# A Nanobody Against a Ferredoxin Subunit

The surface covered by this nanobody lay on the ferredoxin subunit of a non-heme iron oxygenase from Alphaproteobacteria. It combined strands bearing a tryptophan, loops offering valines, a glutamine and exposed backbone, and a helix carrying an aspartate.

Target sequence: MPWIKTIPTSELGEEGLASAQAGNVWVALYRVDEEYYATSVVCTHGQASLADGYLEGHNIECPLHQGTFDVRTGKPTGAPCTVPVRTFRVRVEDDVILVEVGQGEV

Starting nanobody: QVQLQESGGGLVQPGGSLRLSCAASGSTISTHAMGWYRQAPGKQREPVAISFSDGSANYAEPVKGRFTISRDNAQNKVYLQMNSLKPEDTAVYYCWLLRDESGGLSWGQGTQVTVSS

This is the structural model for those sequences.
């Protein structure tokens, strides 16, 4: 699958959190301890943006109902979330975050 | 079953504006992410905008600053305001709704937007 350029690492800001488009997929990007992760941007419980949430350690809290997921695995870590969120492989080249996504993937 | 009907497409000159509308039935939109994709002739379908259930939005880079997605939960509609239109915005525009967390997308039939002198 191709590696798609998204945004510079600086755009995650001090919070280490931003949304981006990786080809046809809307993703949330996370920085934790100088490592980078990606999930689908849409929370599986209430379909709010995870990029508008709160990142604490490796847990992303959805802004709507405060359910949480582990950004490394997409697994829910706190109620009311029970359905995993999709994750994507990430790498950084020249301070730009790349996400591995299939062409036409949504 | 969710059904989506787009409207508001048409022919417009470069620099003009259009407002697309998407009426949903079979589901309330208030708890769902919705958005717009477009497909130009000979090209793959590409994302345009997403409206999240909390009212926030995100946009594809080519349309940032020119397009605004909004929703009216009371009317069960999503809109796409398209300003400063360019010939490269010519496409069929599709509304979509993300079904529950494990479901796929429900799609409308599309509305044609043509930007031409």
């Amino acid at each position: 699958m191709p590696w798609i350029k998204t945004i510079p690492t600086s755009e995650l800001g001090e919070e280490g959190l931003a949304s981006a488009q990786a080809g046809n997929v809307w993703v949330a990007l996370y920085r934790v301890d100088e490592e980078y992760y990606a999930t689908s941007v849409v929370c599986t419980h209430g379909q709010a943006s995870l990029a508008d949430g709160y990142l604490e350690g490796h847990n992303i809290e959805c802004p709507l109902h405060q359910g949480t997921f582990d950004v490394r695995t997409g697994k829910p870590t706190g109620a009311p979330c029970t359905v995993p969120v999709r994750t994507f492989r990430v790498r950084v080249e020249d301070d730009v975050i790349l996400v591995e996504v299939g062409q036409g993937e949504v | 079953q969710v059904q989506l009907q787009e409207s508001g497409g048409g022919l417009v000159q470069p620099g003009g504006s259009l407002r697309l509308s998407c009426a949903a039935s079979g589901s309330t939109i208030s708890t769902h992410a919705m958005g717009w994709y477009r497909q130009a002739p000979g090209k793959q379908r590409e994302p345009v905008a997403i409206s999240f259930s909390d009212g926030s939005a995100n946009y594809a880079e080519p349309v940032k600053g020119r397009f605004t997605i909004s929703r009216d939960n009371a009317q069960n509609k999503v809109y796409l305001q398209m300003n400063s239109l360019k010939p490269e915005d010519t496409a069929v525009y599709y509304c979509w709704l993300l079904r529950d967390e494990s479901g796929g997308l429900s799609w409308g039939q599309g509305t044609q937007v043509t930007v031409s002198s």

All structures and binding outcomes described here were computed, and none was measured. Residues are numbered sequentially along each chain, without an antibody numbering scheme.

At the start, the nanobody's A33 in CDR1, S53 in CDR2, and L98 and R99 in CDR3 converged on target Q47. Its P47, I50 and N58 lay against target W26, while its framework residue Y37 hydrogen-bonded to the backbone of target N24. Each candidate was made by mutating the template, meaning the best nanobody so far.

## CDR2 and CDR3 across the target's loops and strands

Engineered together into the starting nanobody, S53->T and E101->P were predicted to tighten binding. In CDR2, threonine kept serine's hydrogen bonds to the backbone of target G46, Q47 and A48. In CDR3, proline stayed against target T44 but lost glutamate's contact with target V83, and binder D54 gained a contact with target P63. Both new residues restrict conformational freedom, which may have helped, but neither could be credited alone. This candidate became the template.

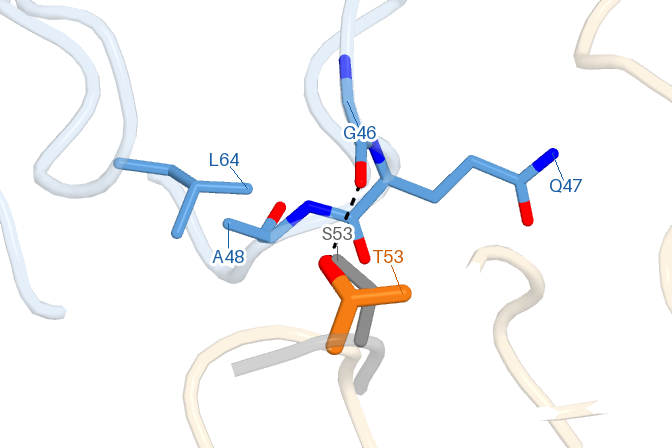
S53->T is shown beside target G46, Q47, A48 and L64, with the old side chain gray, the new one orange and target residues blue. Throughout, dashed lines are the polar contacts of just the one model drawn; the text counts only contacts that most of the models share.

The F52->L candidate was built from this template and was predicted to be much the weaker binder. Phenylalanine in CDR2 had spread across target V41, V42, A48 and S49, whereas leucine reached only V42 and S49. Binder A33 and D54 picked up contacts, but these apparently could not replace the broad face of the ring. F52 was retained.

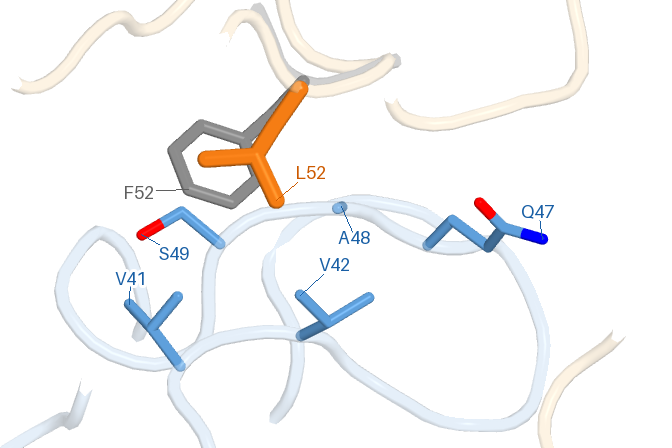
F52->L is shown with target V41, V42, Q47, A48 and S49.

By the model's reckoning, the N58->D candidate bound about as well as the template. Aspartate has nearly the shape of asparagine, and at this CDR2 position both hydrogen-bonded to target S19 and rested against target W26. The added charge brought no evident advantage, so the template stood.

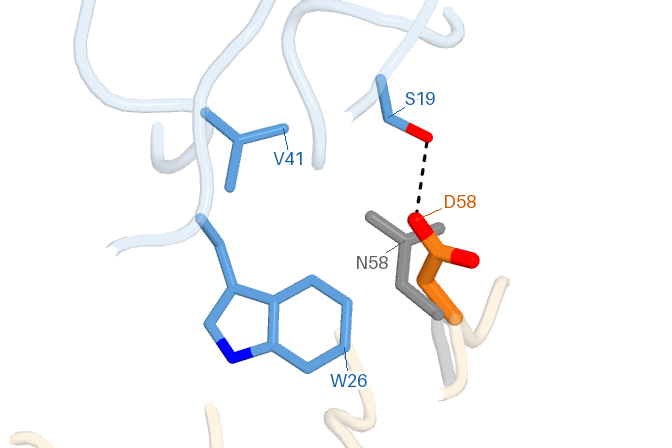
N58->D is shown with target S19, W26 and V41.

Introduced together, N58->I and L98->Q loosened predicted binding greatly. Isoleucine still met target W26 but could not hydrogen-bond to target S19. In CDR3, glutamine kept leucine's contact with target V42 and the backbone hydrogen bond to target Q47, yet no longer packed against Q47. Binder T53 also lost its bond to target A48, and binder D54 its contact with target P63, although binder Y37 settled against target N24. The damage could not be assigned to either mutation, and both were dropped.

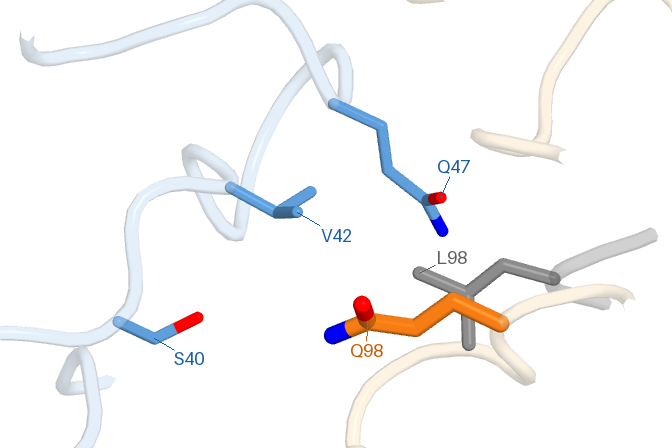
L98->Q is shown with target S40, V42 and Q47.

The T53->I candidate, made from the same template, was computed to be far weaker. Isoleucine preserved the backbone-to-backbone bond with target Q47 and touched target G46, Q47, A48 and L64, but threonine's side-chain hydrogen bonds disappeared. Since both residues branch at the beta carbon, the comparison pointed to the hydroxyl: covering polar backbone without offering it a partner is usually costly. T53 stayed.

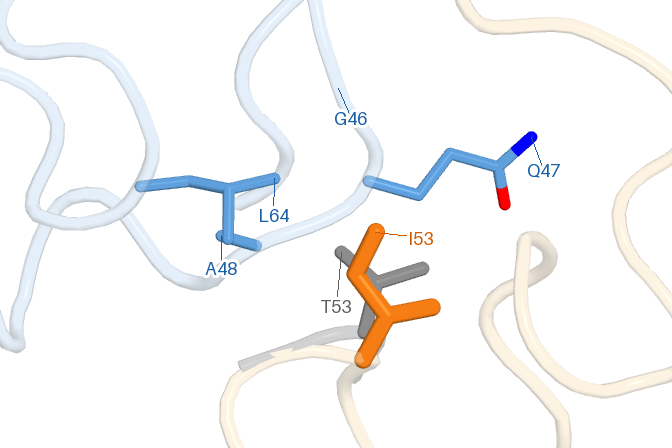
T53->I is shown with target G46, Q47, A48 and L64.

The model judged the I50->F candidate a much weaker binder than the template. Isoleucine at this CDR2 position had leaned on target W26, and phenylalanine kept that contact while adding target V42. Binder A33 and D54 gained contacts too, so the contacts alone did not explain the loss. A rigid ring may have fitted the space poorly, and the mutation was discarded.

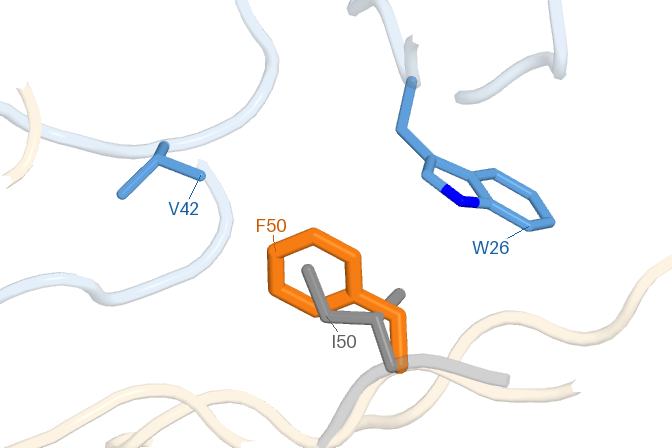
I50->F is shown with target W26 and V42.

## Around target Q47 and W26

Placed in the template, A33->P was predicted to weaken binding severely. Alanine in CDR1 had hydrogen-bonded through its backbone to target Q47, but with proline the model found no reliable arrangement of the complex. Proline lacks an amide hydrogen and constrains the backbone, either of which could have disrupted that bond. A33 was kept.

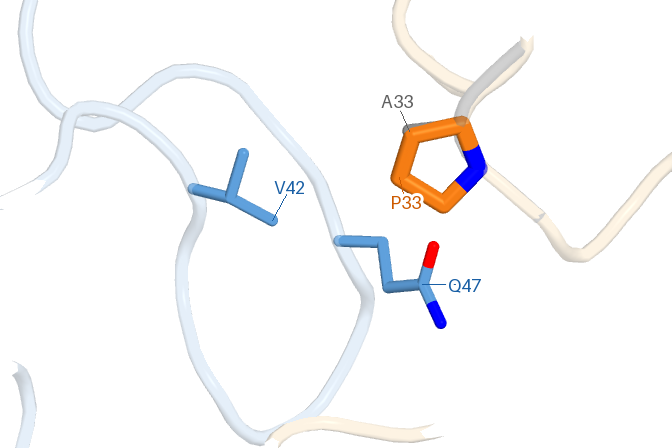
A33->P is shown laid onto the template's pose, with target V42 and Q47.

The A33->D candidate was built from the template and was far weaker in the prediction. Its placement on the target was uncertain, so no new contacts could be read. Aspartate retains the amide hydrogen, which suggested that backbone chemistry was not the whole requirement. The space beside target Q47 probably also called for a small, uncharged side chain, and alanine remained.

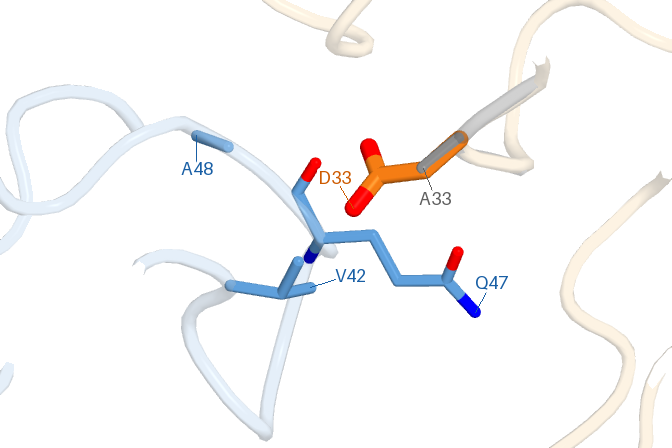
A33->D is shown laid onto the template's pose, with target V42, Q47 and A48.

By the model's estimate, the I50->R candidate bound far more weakly than the template. Isoleucine's packing against target W26 gave way to a complex that could not be modelled with confidence. Arginine would plausibly have put a long, charged side chain among the target's tryptophan and valines, where its lost hydration would be hard to repay. The template was unchanged.

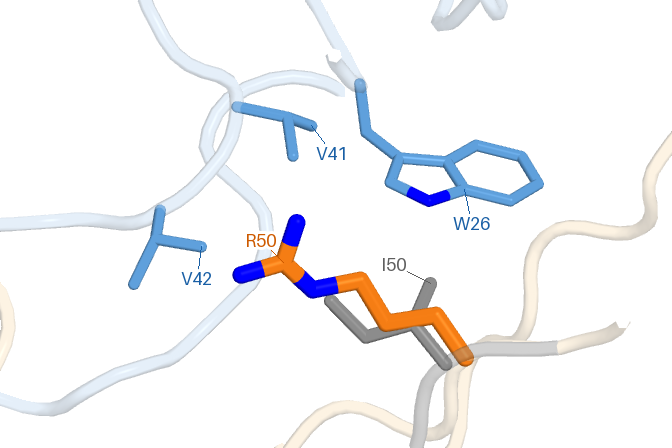
I50->R is shown with target W26, V41 and V42.

Engineered into the template, T53->N sharply loosened predicted binding. Threonine had bonded to the backbone of target G46, Q47 and A48, whereas the asparagine candidate had no dependable docking position. Polarity alone therefore seemed insufficient. An amide holds its bonding atoms farther out than a short hydroxyl does, perhaps too far for this loop, and threonine was retained.

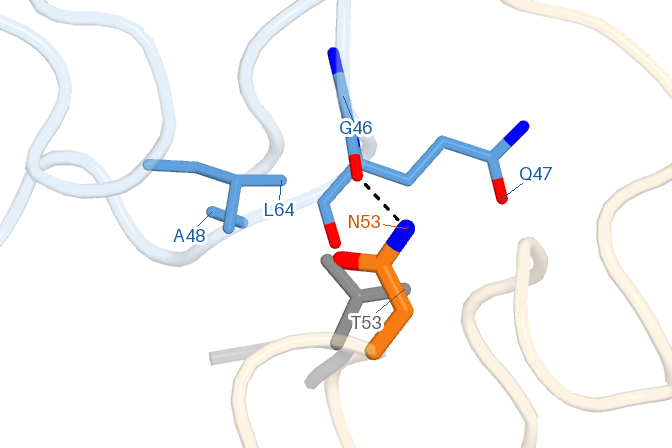
T53->N is shown with target G46, Q47, A48 and L64.

The L98->N candidate, derived from the template, was predicted to be the stronger binder. Asparagine gave up leucine's contact with target V42 but kept both the packing and the backbone hydrogen bond with target Q47, and its side chain added a hydrogen bond to that residue. Amides make good partners because each can donate and accept. The longer glutamine had made no such bond, although it had been tried only alongside another mutation. N98 entered the template.

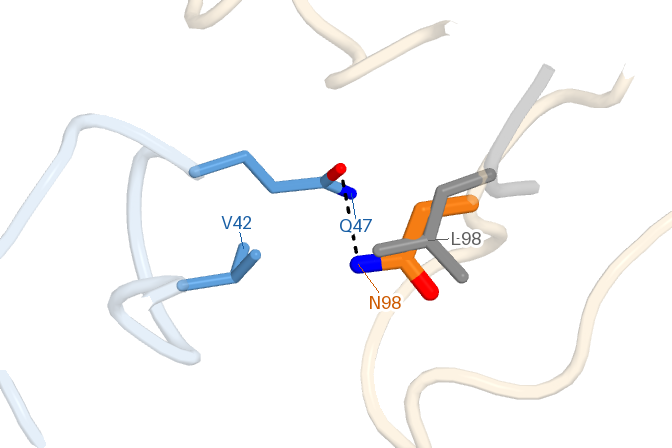
L98->N is shown with target V42 and Q47.

## The rim of the interface

In the model's assessment, the D54->S candidate bound more strongly than the template. Aspartate in CDR2 had packed against target A48 and P63, but it also sat near the negative charge of target D52. Serine merely grazed target A48, S49 and L64, while binder Y37 gained a contact with target V106. Relief of charge repulsion probably outweighed the lost packing, and S54 was carried forward.

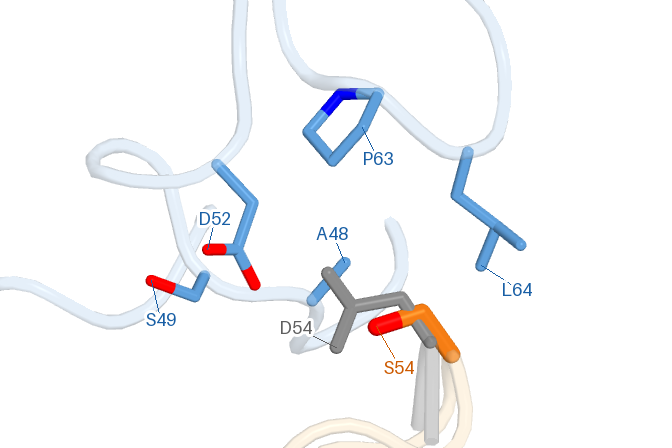
D54->S is shown with target A48, S49, D52, P63 and L64.

Introduced into this template, Y59->I left predicted binding about the same. Tyrosine in CDR2 had only brushed target Q21 and W26, and isoleucine brushed W26 alone. A new backbone hydrogen bond from binder E61 to target Q21 brought no net benefit. The side chain seemed too peripheral to matter much, and Y59 stayed.

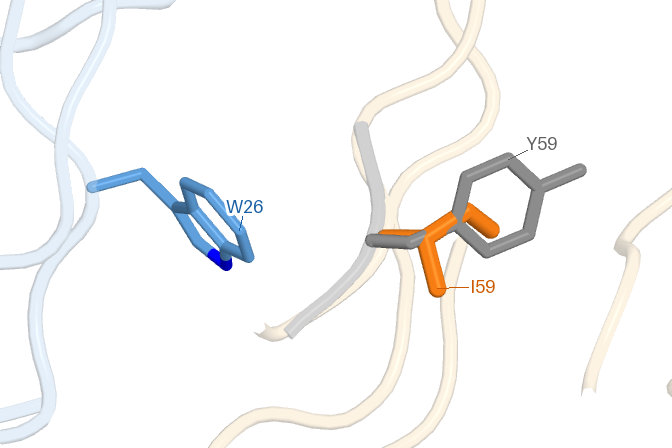
Y59->I is shown with target W26.

The T31->I candidate was made from the template and was computed to be neither stronger nor weaker. Both side chains at this CDR1 position had only marginal contact with target Q47. The same exchange had been costly at binder position 53, but here the hydroxyl had no bond to the target to lose. The mutation was not adopted.

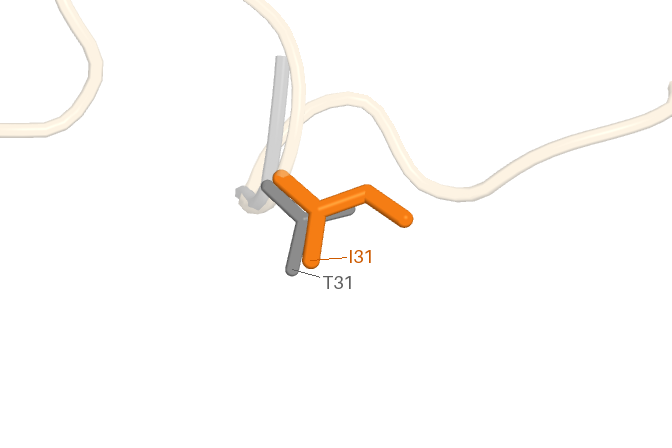
T31->I is shown with no target residue close enough to be drawn.

## CDR2 and CDR1 over the tryptophan and the glutamine loop

By the model's reckoning, the I50->M candidate was a stronger binder than the template. Methionine maintained isoleucine's contact with target W26 and extended to target V41. Being unbranched, flexible and uncharged, it could probably follow this hydrophobic surface without the rigid bulk of phenylalanine or the charge of arginine. M50 joined the template.

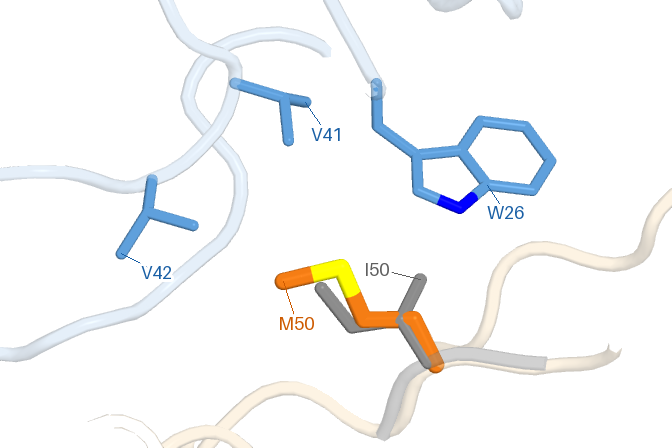
I50->M is shown with target W26, V41 and V42.

Engineered into that template, T53->L loosened predicted binding. Leucine kept the backbone-to-backbone bond with target Q47 and lay against target Q47 and L64, but it forfeited the hydroxyl's hydrogen bonds. Binder A33 gained packing with target Q47, and binder S54 met target A48 and bonded to the backbone of target S49. These gains may have softened the loss, which was milder than with isoleucine in an earlier template. T53 was kept.

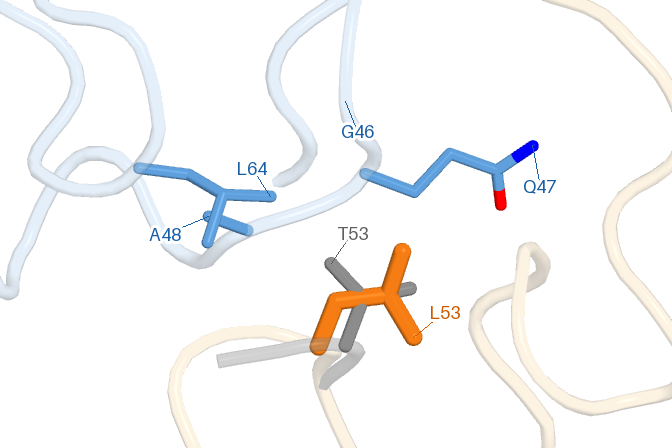
T53->L is shown with target G46, Q47, A48 and L64.

The M50->Y candidate was built from the template and was predicted to be much weaker. Tyrosine stayed on target W26 but exchanged target V41 for V42, repeating the pattern of phenylalanine. Binder A33, F52 and S54 gained contacts, while in the framework Y37 lost target V106 and R45 lost a backbone hydrogen bond to target N24. The ring may have shifted how the nanobody sat. Methionine remained.

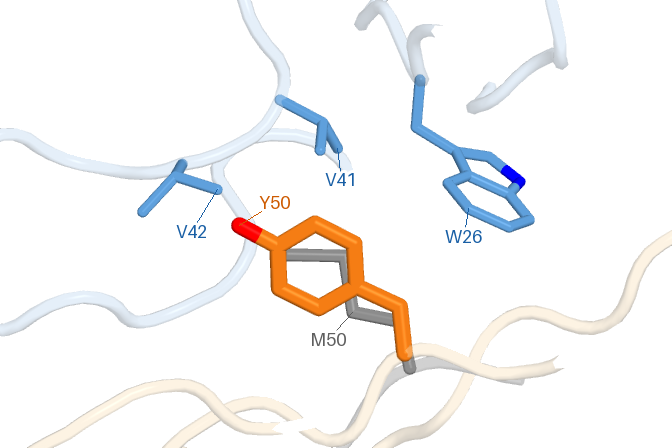
M50->Y is shown with target W26, V41 and V42.

The model rated the H32->F candidate about as good a binder as the template. At this CDR1 position, histidine and phenylalanine each scarcely reached target Q47, so the polarity of the ring appeared to matter little. The template was left as it was.

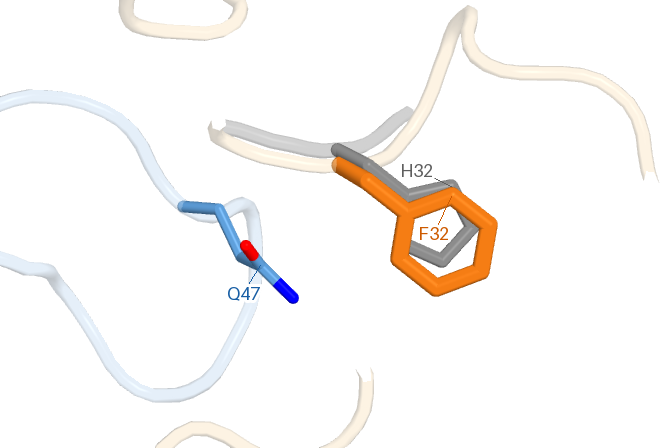
H32->F is shown with target Q47.

## The interface as a whole

The best design carried I50->M, S53->T, D54->S, L98->N and E101->P. It was predicted to bind far better than the starting nanobody, and its interface was modelled with confidence.

Final nanobody: QVQLQESGGGLVQPGGSLRLSCAASGSTISTHAMGWYRQAPGKQREPVAMSFTSGSANYAEPVKGRFTISRDNAQNKVYLQMNSLKPEDTAVYYCWLNRDPSGGLSWGQGTQVTVSS

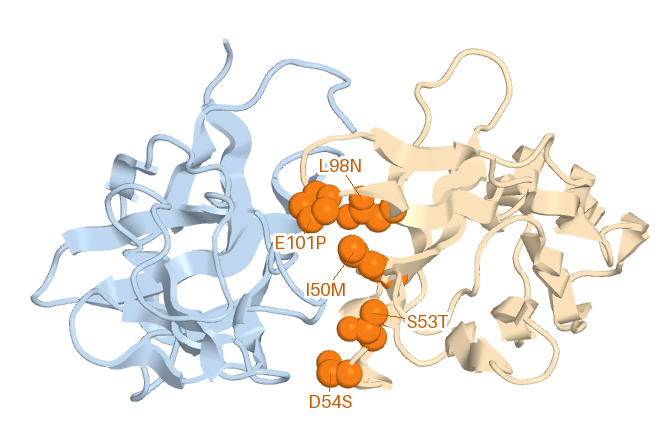
The whole final complex is shown with the target pale blue, the binder pale orange and the side chains that differ from the start as orange spheres.

The predictions favored short, well-placed side chains around target Q47. Binder position 33 did best as alanine, position 53 needed a hydroxyl to meet the backbone of target G46, Q47 and A48, and position 98 preferred asparagine to leucine. That asparagine's side-chain hydrogen bond was absent from the final model, however, so the reason for its advantage remained uncertain.

Over target W26 and V41, the predictions favored flexible, hydrophobic methionine at binder position 50, with phenylalanine at position 52 spanning target V41, A48 and S49. Near target D52, neutral serine suited binder position 54 better than aspartate. The binder's Y37, R45, P47, S56, N58 and P101 supplied the surrounding contacts, while its positions 31, 32 and 59 were indifferent to the mutations tried.

The choices to avoid in the binder, by these predictions, were proline or aspartate at 33, an aromatic ring or arginine at 50, leucine at 52, loss of the hydroxyl at 53, a negative charge at 54, and the pairing of isoleucine at 58 with glutamine at 98.